Biochemist: A phenylalanine near the target's C-terminus sits surrounded by binder side chains. The target is a mixed lineage kinase domain-containing protein from Mycena, possibly just one domain of it.

Its sequence is: MIITHRGKGASVLDYVIIAASTFRDIADSSSVPFLRTVAAVSISISTTVQSVKSNKEECTRMVSHIEELLSAIPKLYFNESDVSPTTLHNIGRFADTLQKIHTFVNAQQNTSILKQLFRQSANTALLEECNSGLRHALDVFGVFEFVKLLSSF

The starting minibinder is: SEQREQVKRMAYQFFRRRMDEAEQRYKDKAREVRGADGELSPEEKEIYLAIYRDAYERDKAYIRELRALFERLAAEVDAAS

In silico complex, binder last:
Amino acid sequence: MIITHRGKGASVLDYVIIAASTFRDIADSSSVPFLRTVAAVSISISTTVQSVKSNKEECTRMVSHIEELLSAIPKLYFNESDVSPTTLHNIGRFADTLQKIHTFVNAQQNTSILKQLFRQSANTALLEECNSGLRHALDVFGVFEFVKLLSSF
Amino acid sequence: SEQREQVKRMAYQFFRRRMDEAEQRYKDKAREVRGADGELSPEEKEIYLAIYRDAYERDKAYIRELRALFERLAAEVDAAS
Repeated sequence: MIITHRGKGASVLDYVIIAASTFRDIADSSSVPFLRTVAAVSISISTTVQSVKSNKEECTRMVSHIEELLSAIPKLYFNESDVSPTTLHNIGRFADTLQKIHTFVNAQQNTSILKQLFRQSANTALLEECNSGLRHALDVFGVFEFVKLLSSF
Repeated sequence: SEQREQVKRMAYQFFRRRMDEAEQRYKDKAREVRGADGELSPEEKEIYLAIYRDAYERDKAYIRELRALFERLAAEVDAAS
């Protein structure tokens, strides 16, 4: 453990599970086809991080960013009956990043897999892709916050 | 309006800060790689430096995308005035 949380008495995994249930509820009531995948992959990543053998700090930080994104997306994007094409595109890019994180985190469970799969440099390159994708996903919300503020005047 | 121009300045400050952060991440990683004598061969250093350079270029491209997204959406807000 890990990351100091906003809430007391709950783990990051608990917060991911709560946020993912919101995504499942929205997926069930909307036409956004990959929200169930976002929820499922996010839970799988967060659970797997508890048993990683390498890069534990990096993996834990990724789970915290995933939780931030899962909590923010419903508040910013799903207040309306229609989801814009720009929003769908950005959630899709987040889902793509989640798949890369899933691959990376799974590789950290077993050092034999790392030795079999690729050189240490390939593992580093994938980590950098994961971090860049998460930074971008988080920053998209920053842009929407500026636009929302702009439209308020 | 004055308020809208202030918000636009804040957004461009945000994009500049993200660019500075991306550059600093690259500089820090490059320094780490260059100082890893005994752990990395010269050939391995070249490989890792290329990875971190590519990551820096990727971050810059993402930040340019964010700026373009903001400019497009801000133009829509201005037009809907």

How do they meet?

Structural biologist: All structures and changes in binding here are predictions, not measurements. That phenylalanine, F146, belongs to a hydrophobic patch covered by both binder helices. Beside it lies a polar stretch including E128, S132, R135 and D139. The binder has 81 residues, and every target residue we discuss is numbered above that. Each round modifies the incumbent, the best design so far.

Biochemist: What does E65D+L69F do?

Structural biologist: Predicted binding stays about the same. On helix 2, the shorter D65 keeps the salt bridge to the target's R93, while F69 reaches beyond V143 to T86 and F144. The extra contact brings no evident benefit, so the starting design stays.

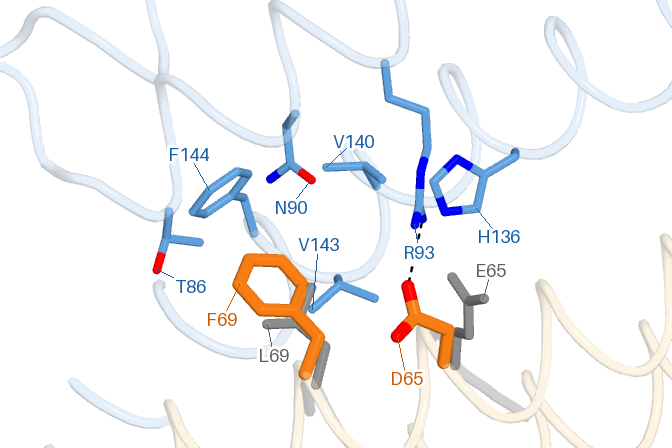
E65D+L69F is shown near target R93, V143 and F144, with old side chains gray, new ones orange and target residues blue. Here and below, any dashes link polar atoms that lie close in one sampled model; a bond that most other predictions lack is treated as absent in the text.

Biochemist: And R18F+A55L?

Structural biologist: That is expected to be a much weaker binder. On helix 1, F18 still touches target D139 but cannot form arginine's salt bridge. On helix 2, L55 loses alanine's contact with E128. Either replacement could be responsible.

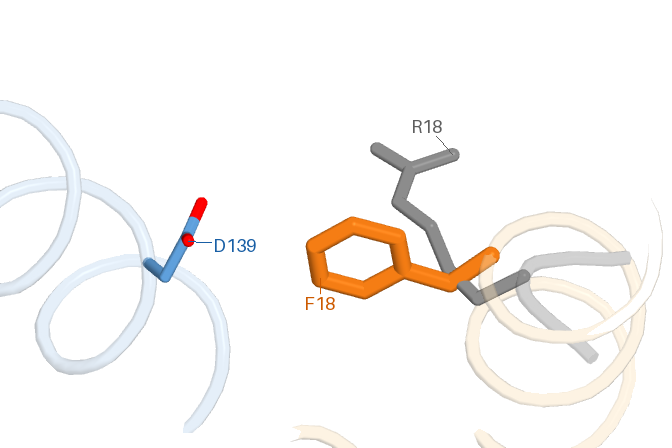
R18F is shown beside target D139, with the old binder overlaid on the new pose.

Biochemist: What about A55V+A74L?

Structural biologist: No real change is expected. Valine preserves the contact with E128, so a little extra bulk seems tolerable at 55. Farther along helix 2, position 74 only grazes L150 with either side chain.

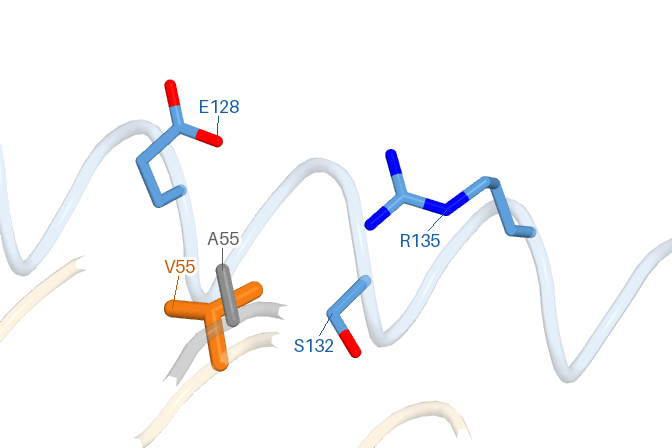
A55V is shown with target E128, S132 and R135.

Biochemist: How does Q3Y+Y62E fare?

Structural biologist: It is predicted to match the incumbent. Y3, early in helix 1, keeps the F153 contact and hydrogen-bonds to the backbone of L149. On helix 2, E62 stays against H136, hydrogen-bonds to S132 and pairs with R93. These polar bonds may only repay the cost of displacing water.

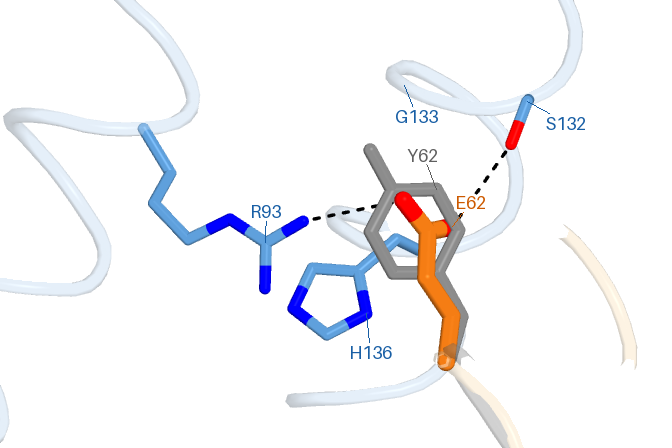
Y62E is shown among target R93, S132 and H136.

Biochemist: Suppose we take E65H+V77L?

Structural biologist: Expected binding is similar again. H65 gives up the R93 salt bridge, suggesting that it is dispensable. Near the end of helix 2, L77 meets L150 and S151 just as valine does.

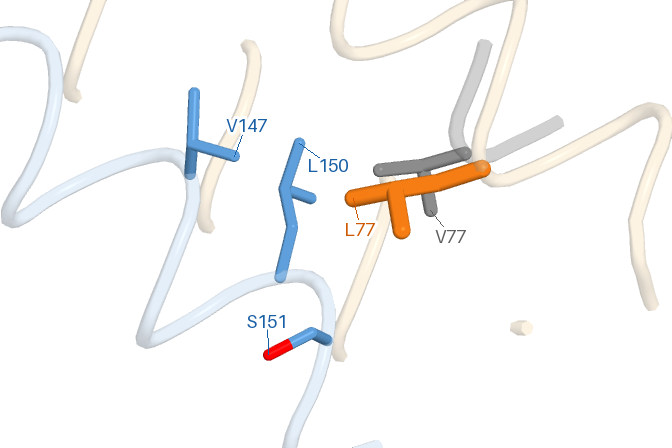
V77L is shown near target V147, L150 and S151.

Biochemist: What happens with D59H+R72F?

Structural biologist: A much weaker binder is expected, and the pose shifts. D59, on helix 2, hydrogen-bonds to S132 and forms a salt bridge with R135, whereas histidine holds no stable contact. R72, on the same helix, has only a marginal touch on T86 to lose, so I suspect the missing carboxylate.

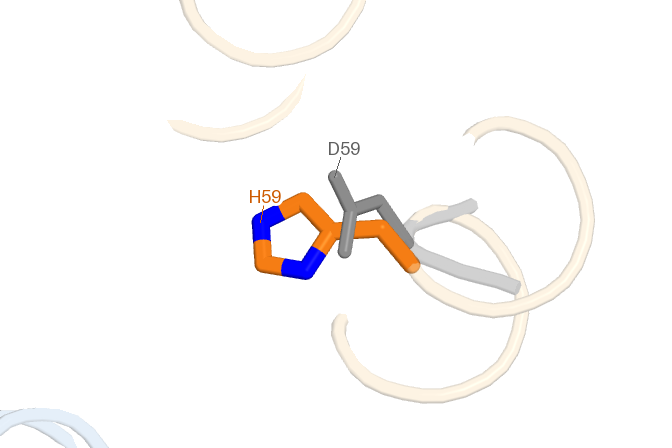
D59H is shown with the old binder overlaid on the new pose and no target residue close enough to draw.

Biochemist: And Y48I+D59E?

Structural biologist: This is expected to be a weaker binder. E59 retains both polar interactions, but I48, early in helix 2, loses tyrosine's packing against S121 and scarcely reaches T124. The longer acid may fit less comfortably, or isoleucine may suit 48 poorly.

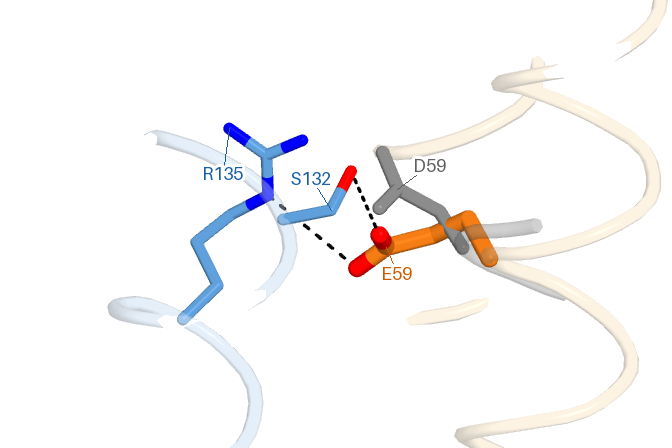
D59E is shown with target S132 and R135.

Biochemist: What comes of Y62G+L66A?

Structural biologist: It is expected to be a stronger binder and becomes the incumbent. Y62 lies against S132 and H136, and its helix 2 neighbor L66 against H136, D139, V140 and V143. Their small successors only skim that surface. Lost contacts do not explain a gain, though less bulk might let the helix settle more comfortably.

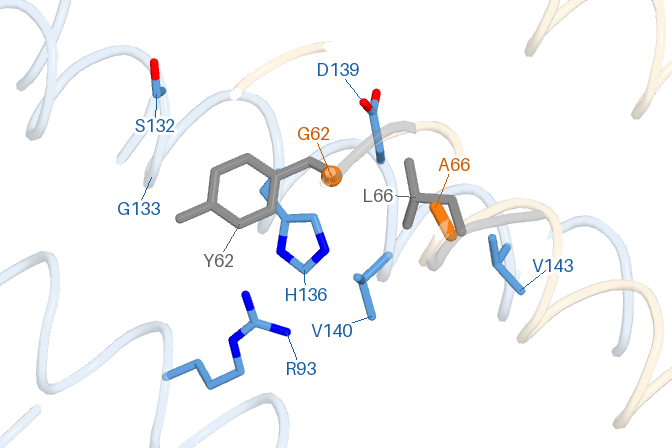
Y62G+L66A is shown facing target S132, H136, D139, V140 and V143.

Biochemist: From there, what does F14S+R58L do?

Structural biologist: Predicted binding hardly moves. S14 on helix 1 keeps the F146 contact but leaves D139, and L58 on helix 2 keeps S132 but leaves E129. Neither lost contact appears essential.

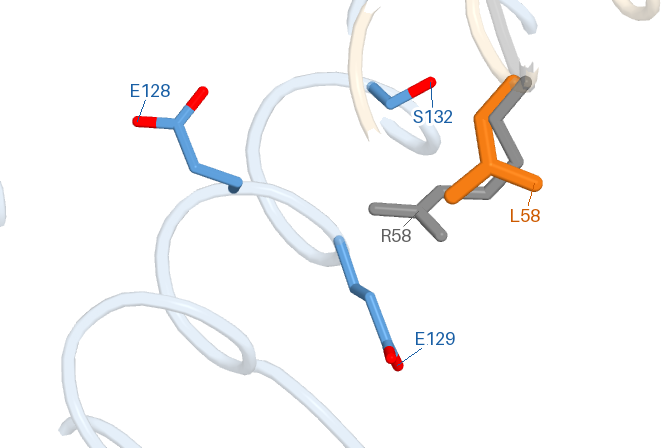
R58L is shown near target E128, E129 and S132.

Biochemist: How about D59Y+F70L?

Structural biologist: That is expected to be a much weaker binder, with no reliable placement on the target. Tyrosine removes the charge facing R135, and leucine replaces a helix 2 ring that rests on V143, F146 and V147. Either loss could matter, but the new contacts cannot be read.

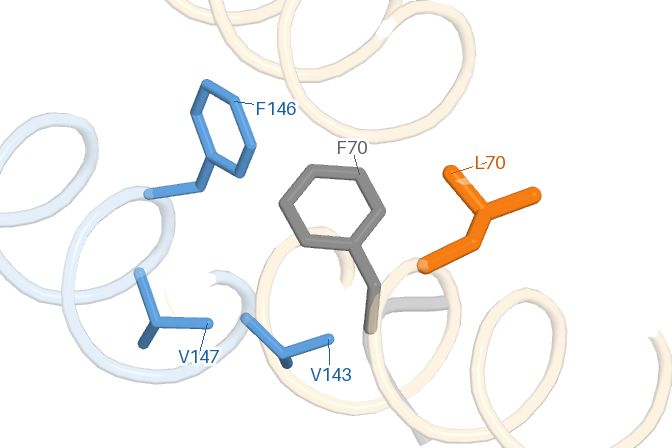
F70L is shown near target V143, F146 and V147, with the variant overlaid on the earlier design's pose.

Biochemist: And R25Y+R58P?

Structural biologist: The prediction is essentially unchanged. On helix 1, Y25 trades an arginine close to the similarly charged R135 for a hydrogen bond to E128. P58 loses E129 and most contact with S132. Proline usually strains a helix, so opposing effects might cancel.

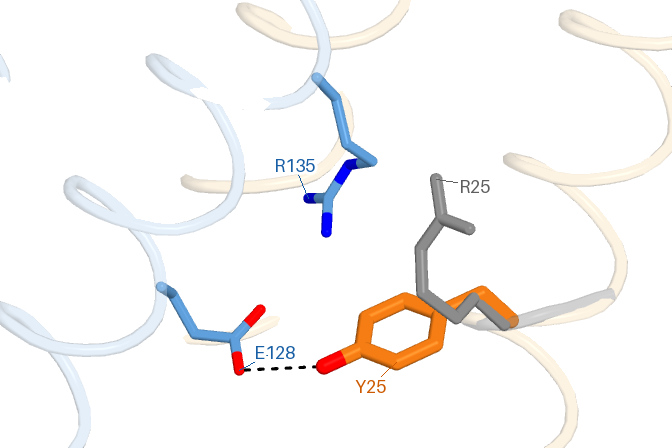
R25Y is shown with target E128 and R135.

Biochemist: What does K29Q+Y48K give?

Structural biologist: A stronger binder is expected, and both replacements carry forward. Q29 on helix 1 just brushes E128, where lysine has no stable contact. K48 gives up tyrosine's packing and its hydrogen bond to the S121 backbone, only grazing T124. These contacts do not explain the improvement, and neither replacement can take sole credit.

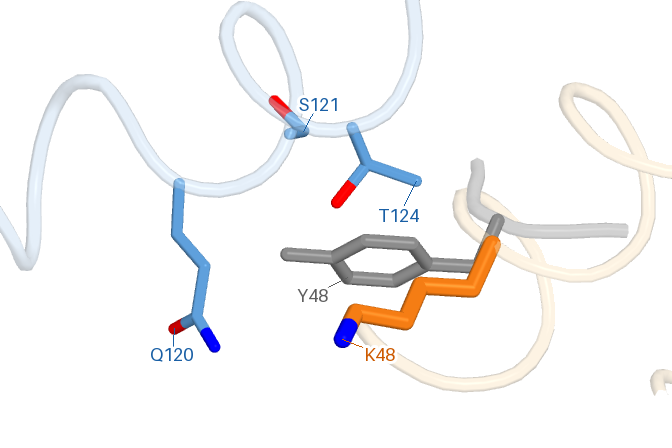
Y48K is shown beside target Q120, S121 and T124.

Biochemist: On that incumbent, what about R18M+A74V?

Structural biologist: It is expected to bind about as well. M18 touches D139 without the salt bridge but also removes a positive charge near R135, and V74 now rests against L150. The bridge seems expendable here, which casts some suspicion on A55L in the earlier pairing with R18F.

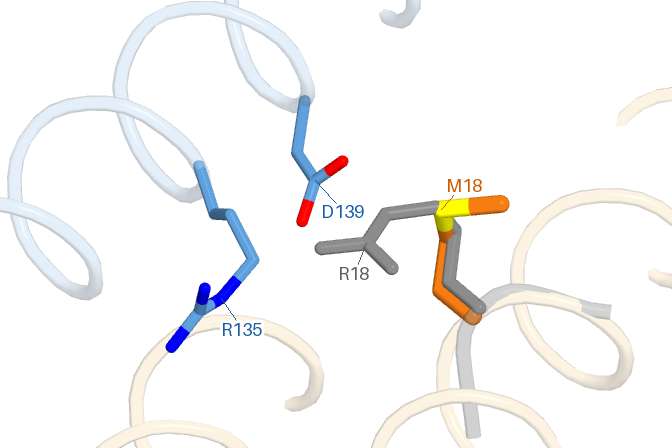
R18M is shown with target R135 and D139.

Biochemist: And K8A+V77A?

Structural biologist: Little difference is predicted. K8 on helix 1 and V77 both lose their contact with L150 when shortened. The binder's F70 picks up that leucine, which may compensate.

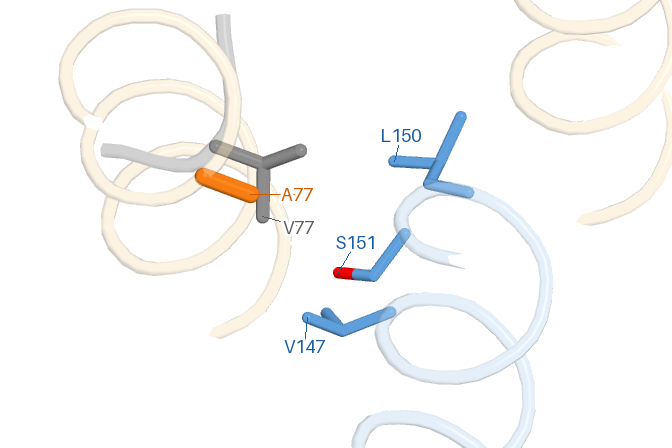
V77A is shown near target V147, L150 and S151.

Biochemist: What does a round with Q3E+R72W show?

Structural biologist: Expected binding holds level. E3 lies against F153 as glutamine does, and W72 loses the faint T86 contact without finding a steady partner for its ring.

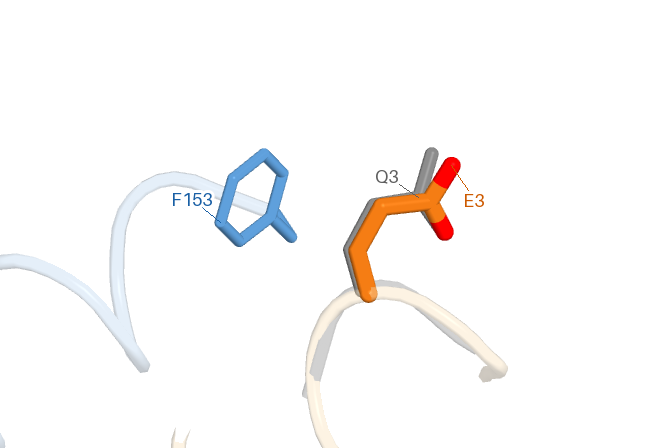
Q3E is shown beside target F153.

Biochemist: How does A55K+L73I fare?

Structural biologist: It is expected to be a much weaker binder. K55 still touches E128 but forms no salt bridge, and I73 on helix 2 keeps V147 while losing F144. The binder's I51 also comes away from S121, T124 and A125. A long side chain at 55 may lever the helix outward, consistent with the leucine and valine results, although L73I could contribute.

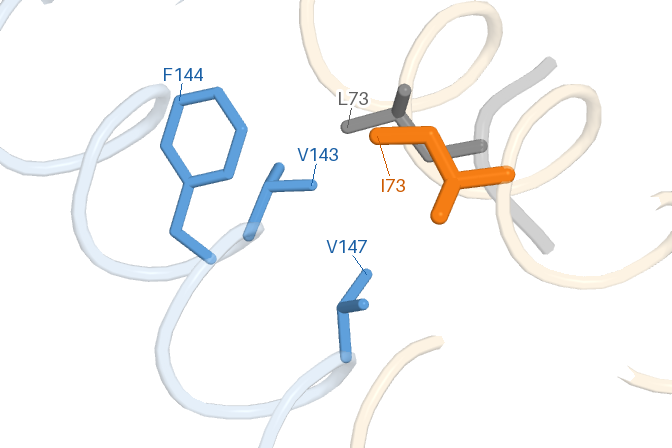
L73I is shown with target V143, F144 and V147.

Biochemist: And Q3E+V7I?

Structural biologist: Neither a stronger nor a weaker binder is expected. E3 again keeps F153. On helix 1, I7 loses valine's contact with F146 but retains L149, L150 and F153, so the patch stays largely covered.

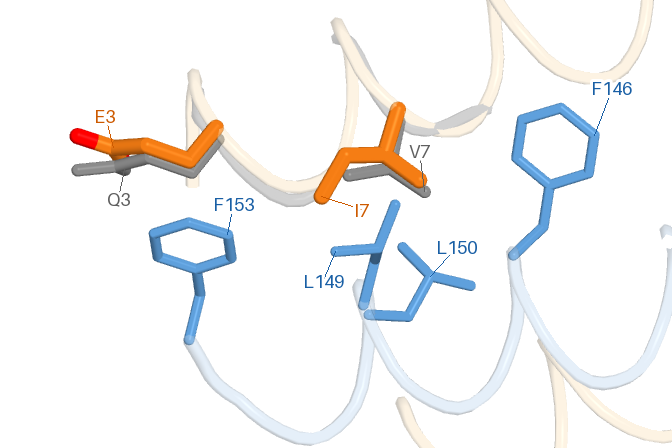
Q3E+V7I is shown against target F146, L149, L150 and F153.

Biochemist: What about A11V+R58I?

Structural biologist: Predicted binding is comparable. V11 on helix 1 sits on F146 like alanine, though the binder's V7 loses that contact. I58 leaves E129 and hardly reaches S132, again suggesting a tolerant position.

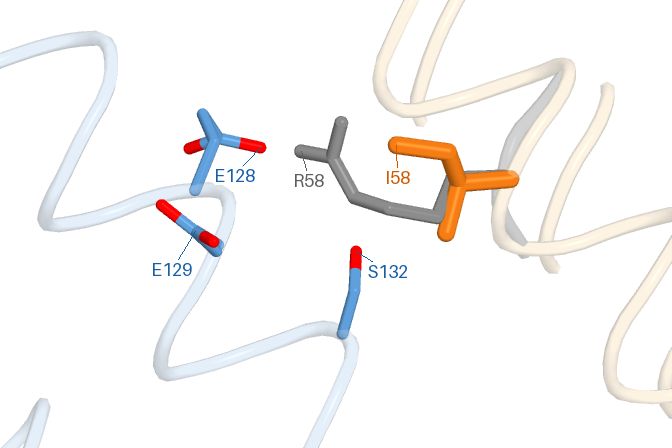
R58I is shown near target E128, E129 and S132.

Biochemist: And S41T+E65Q?

Structural biologist: No appreciable change is expected. Position 41, in the loop, has no lasting target contact either way. Q65 swaps the R93 salt bridge for a hydrogen bond and leaves H136, so charge there again looks optional.

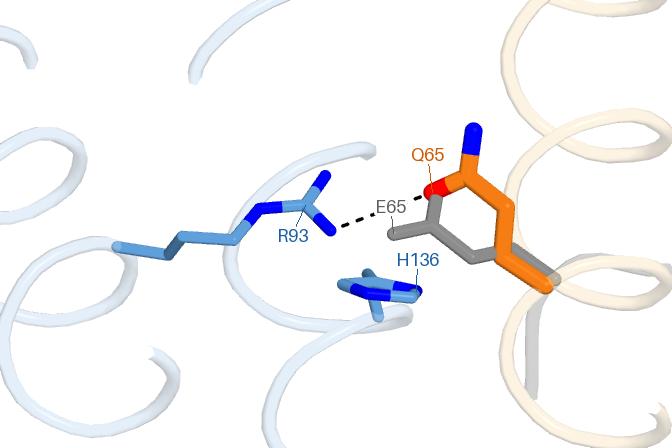
E65Q is shown with target R93 and H136.

Biochemist: Which design is best overall?

Structural biologist: The incumbent carrying K29Q+Y48K+Y62G+L66A, which is expected to be a much stronger binder than the starting design.

Its sequence is: SEQREQVKRMAYQFFRRRMDEAEQRYKDQAREVRGADGELSPEEKEIKLAIYRDAYERDKAGIREARALFERLAAEVDAAS

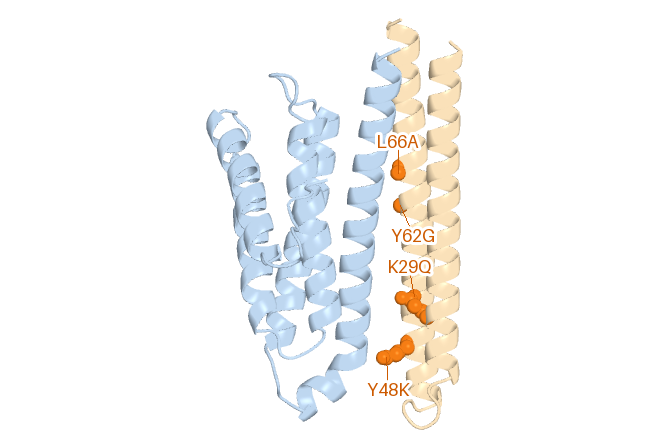
The final complex is shown with the target pale blue, the binder pale orange and side chains that differ from the start as orange spheres.

Biochemist: So what does this target want from a binder?

Structural biologist: The predictions favor hydrophobic cover over the target's V143, F144, F146, V147 and L150, supplied by binder residues such as V7, A11, F15, F70 and L73. They also favor aspartate at 59, facing S132 and R135, and a small residue at 55, alanine or valine, against E128. Small side chains at 62 and 66 are favored as a pair, as is Q29 with K48.

They argue against long side chains at 55 and against disturbing D59, F70 or L73, although each warning rests on paired replacements. Positions 3, 58, 65 and 77 appear tolerant, and simply adding contacts around the edges brings no predicted gain.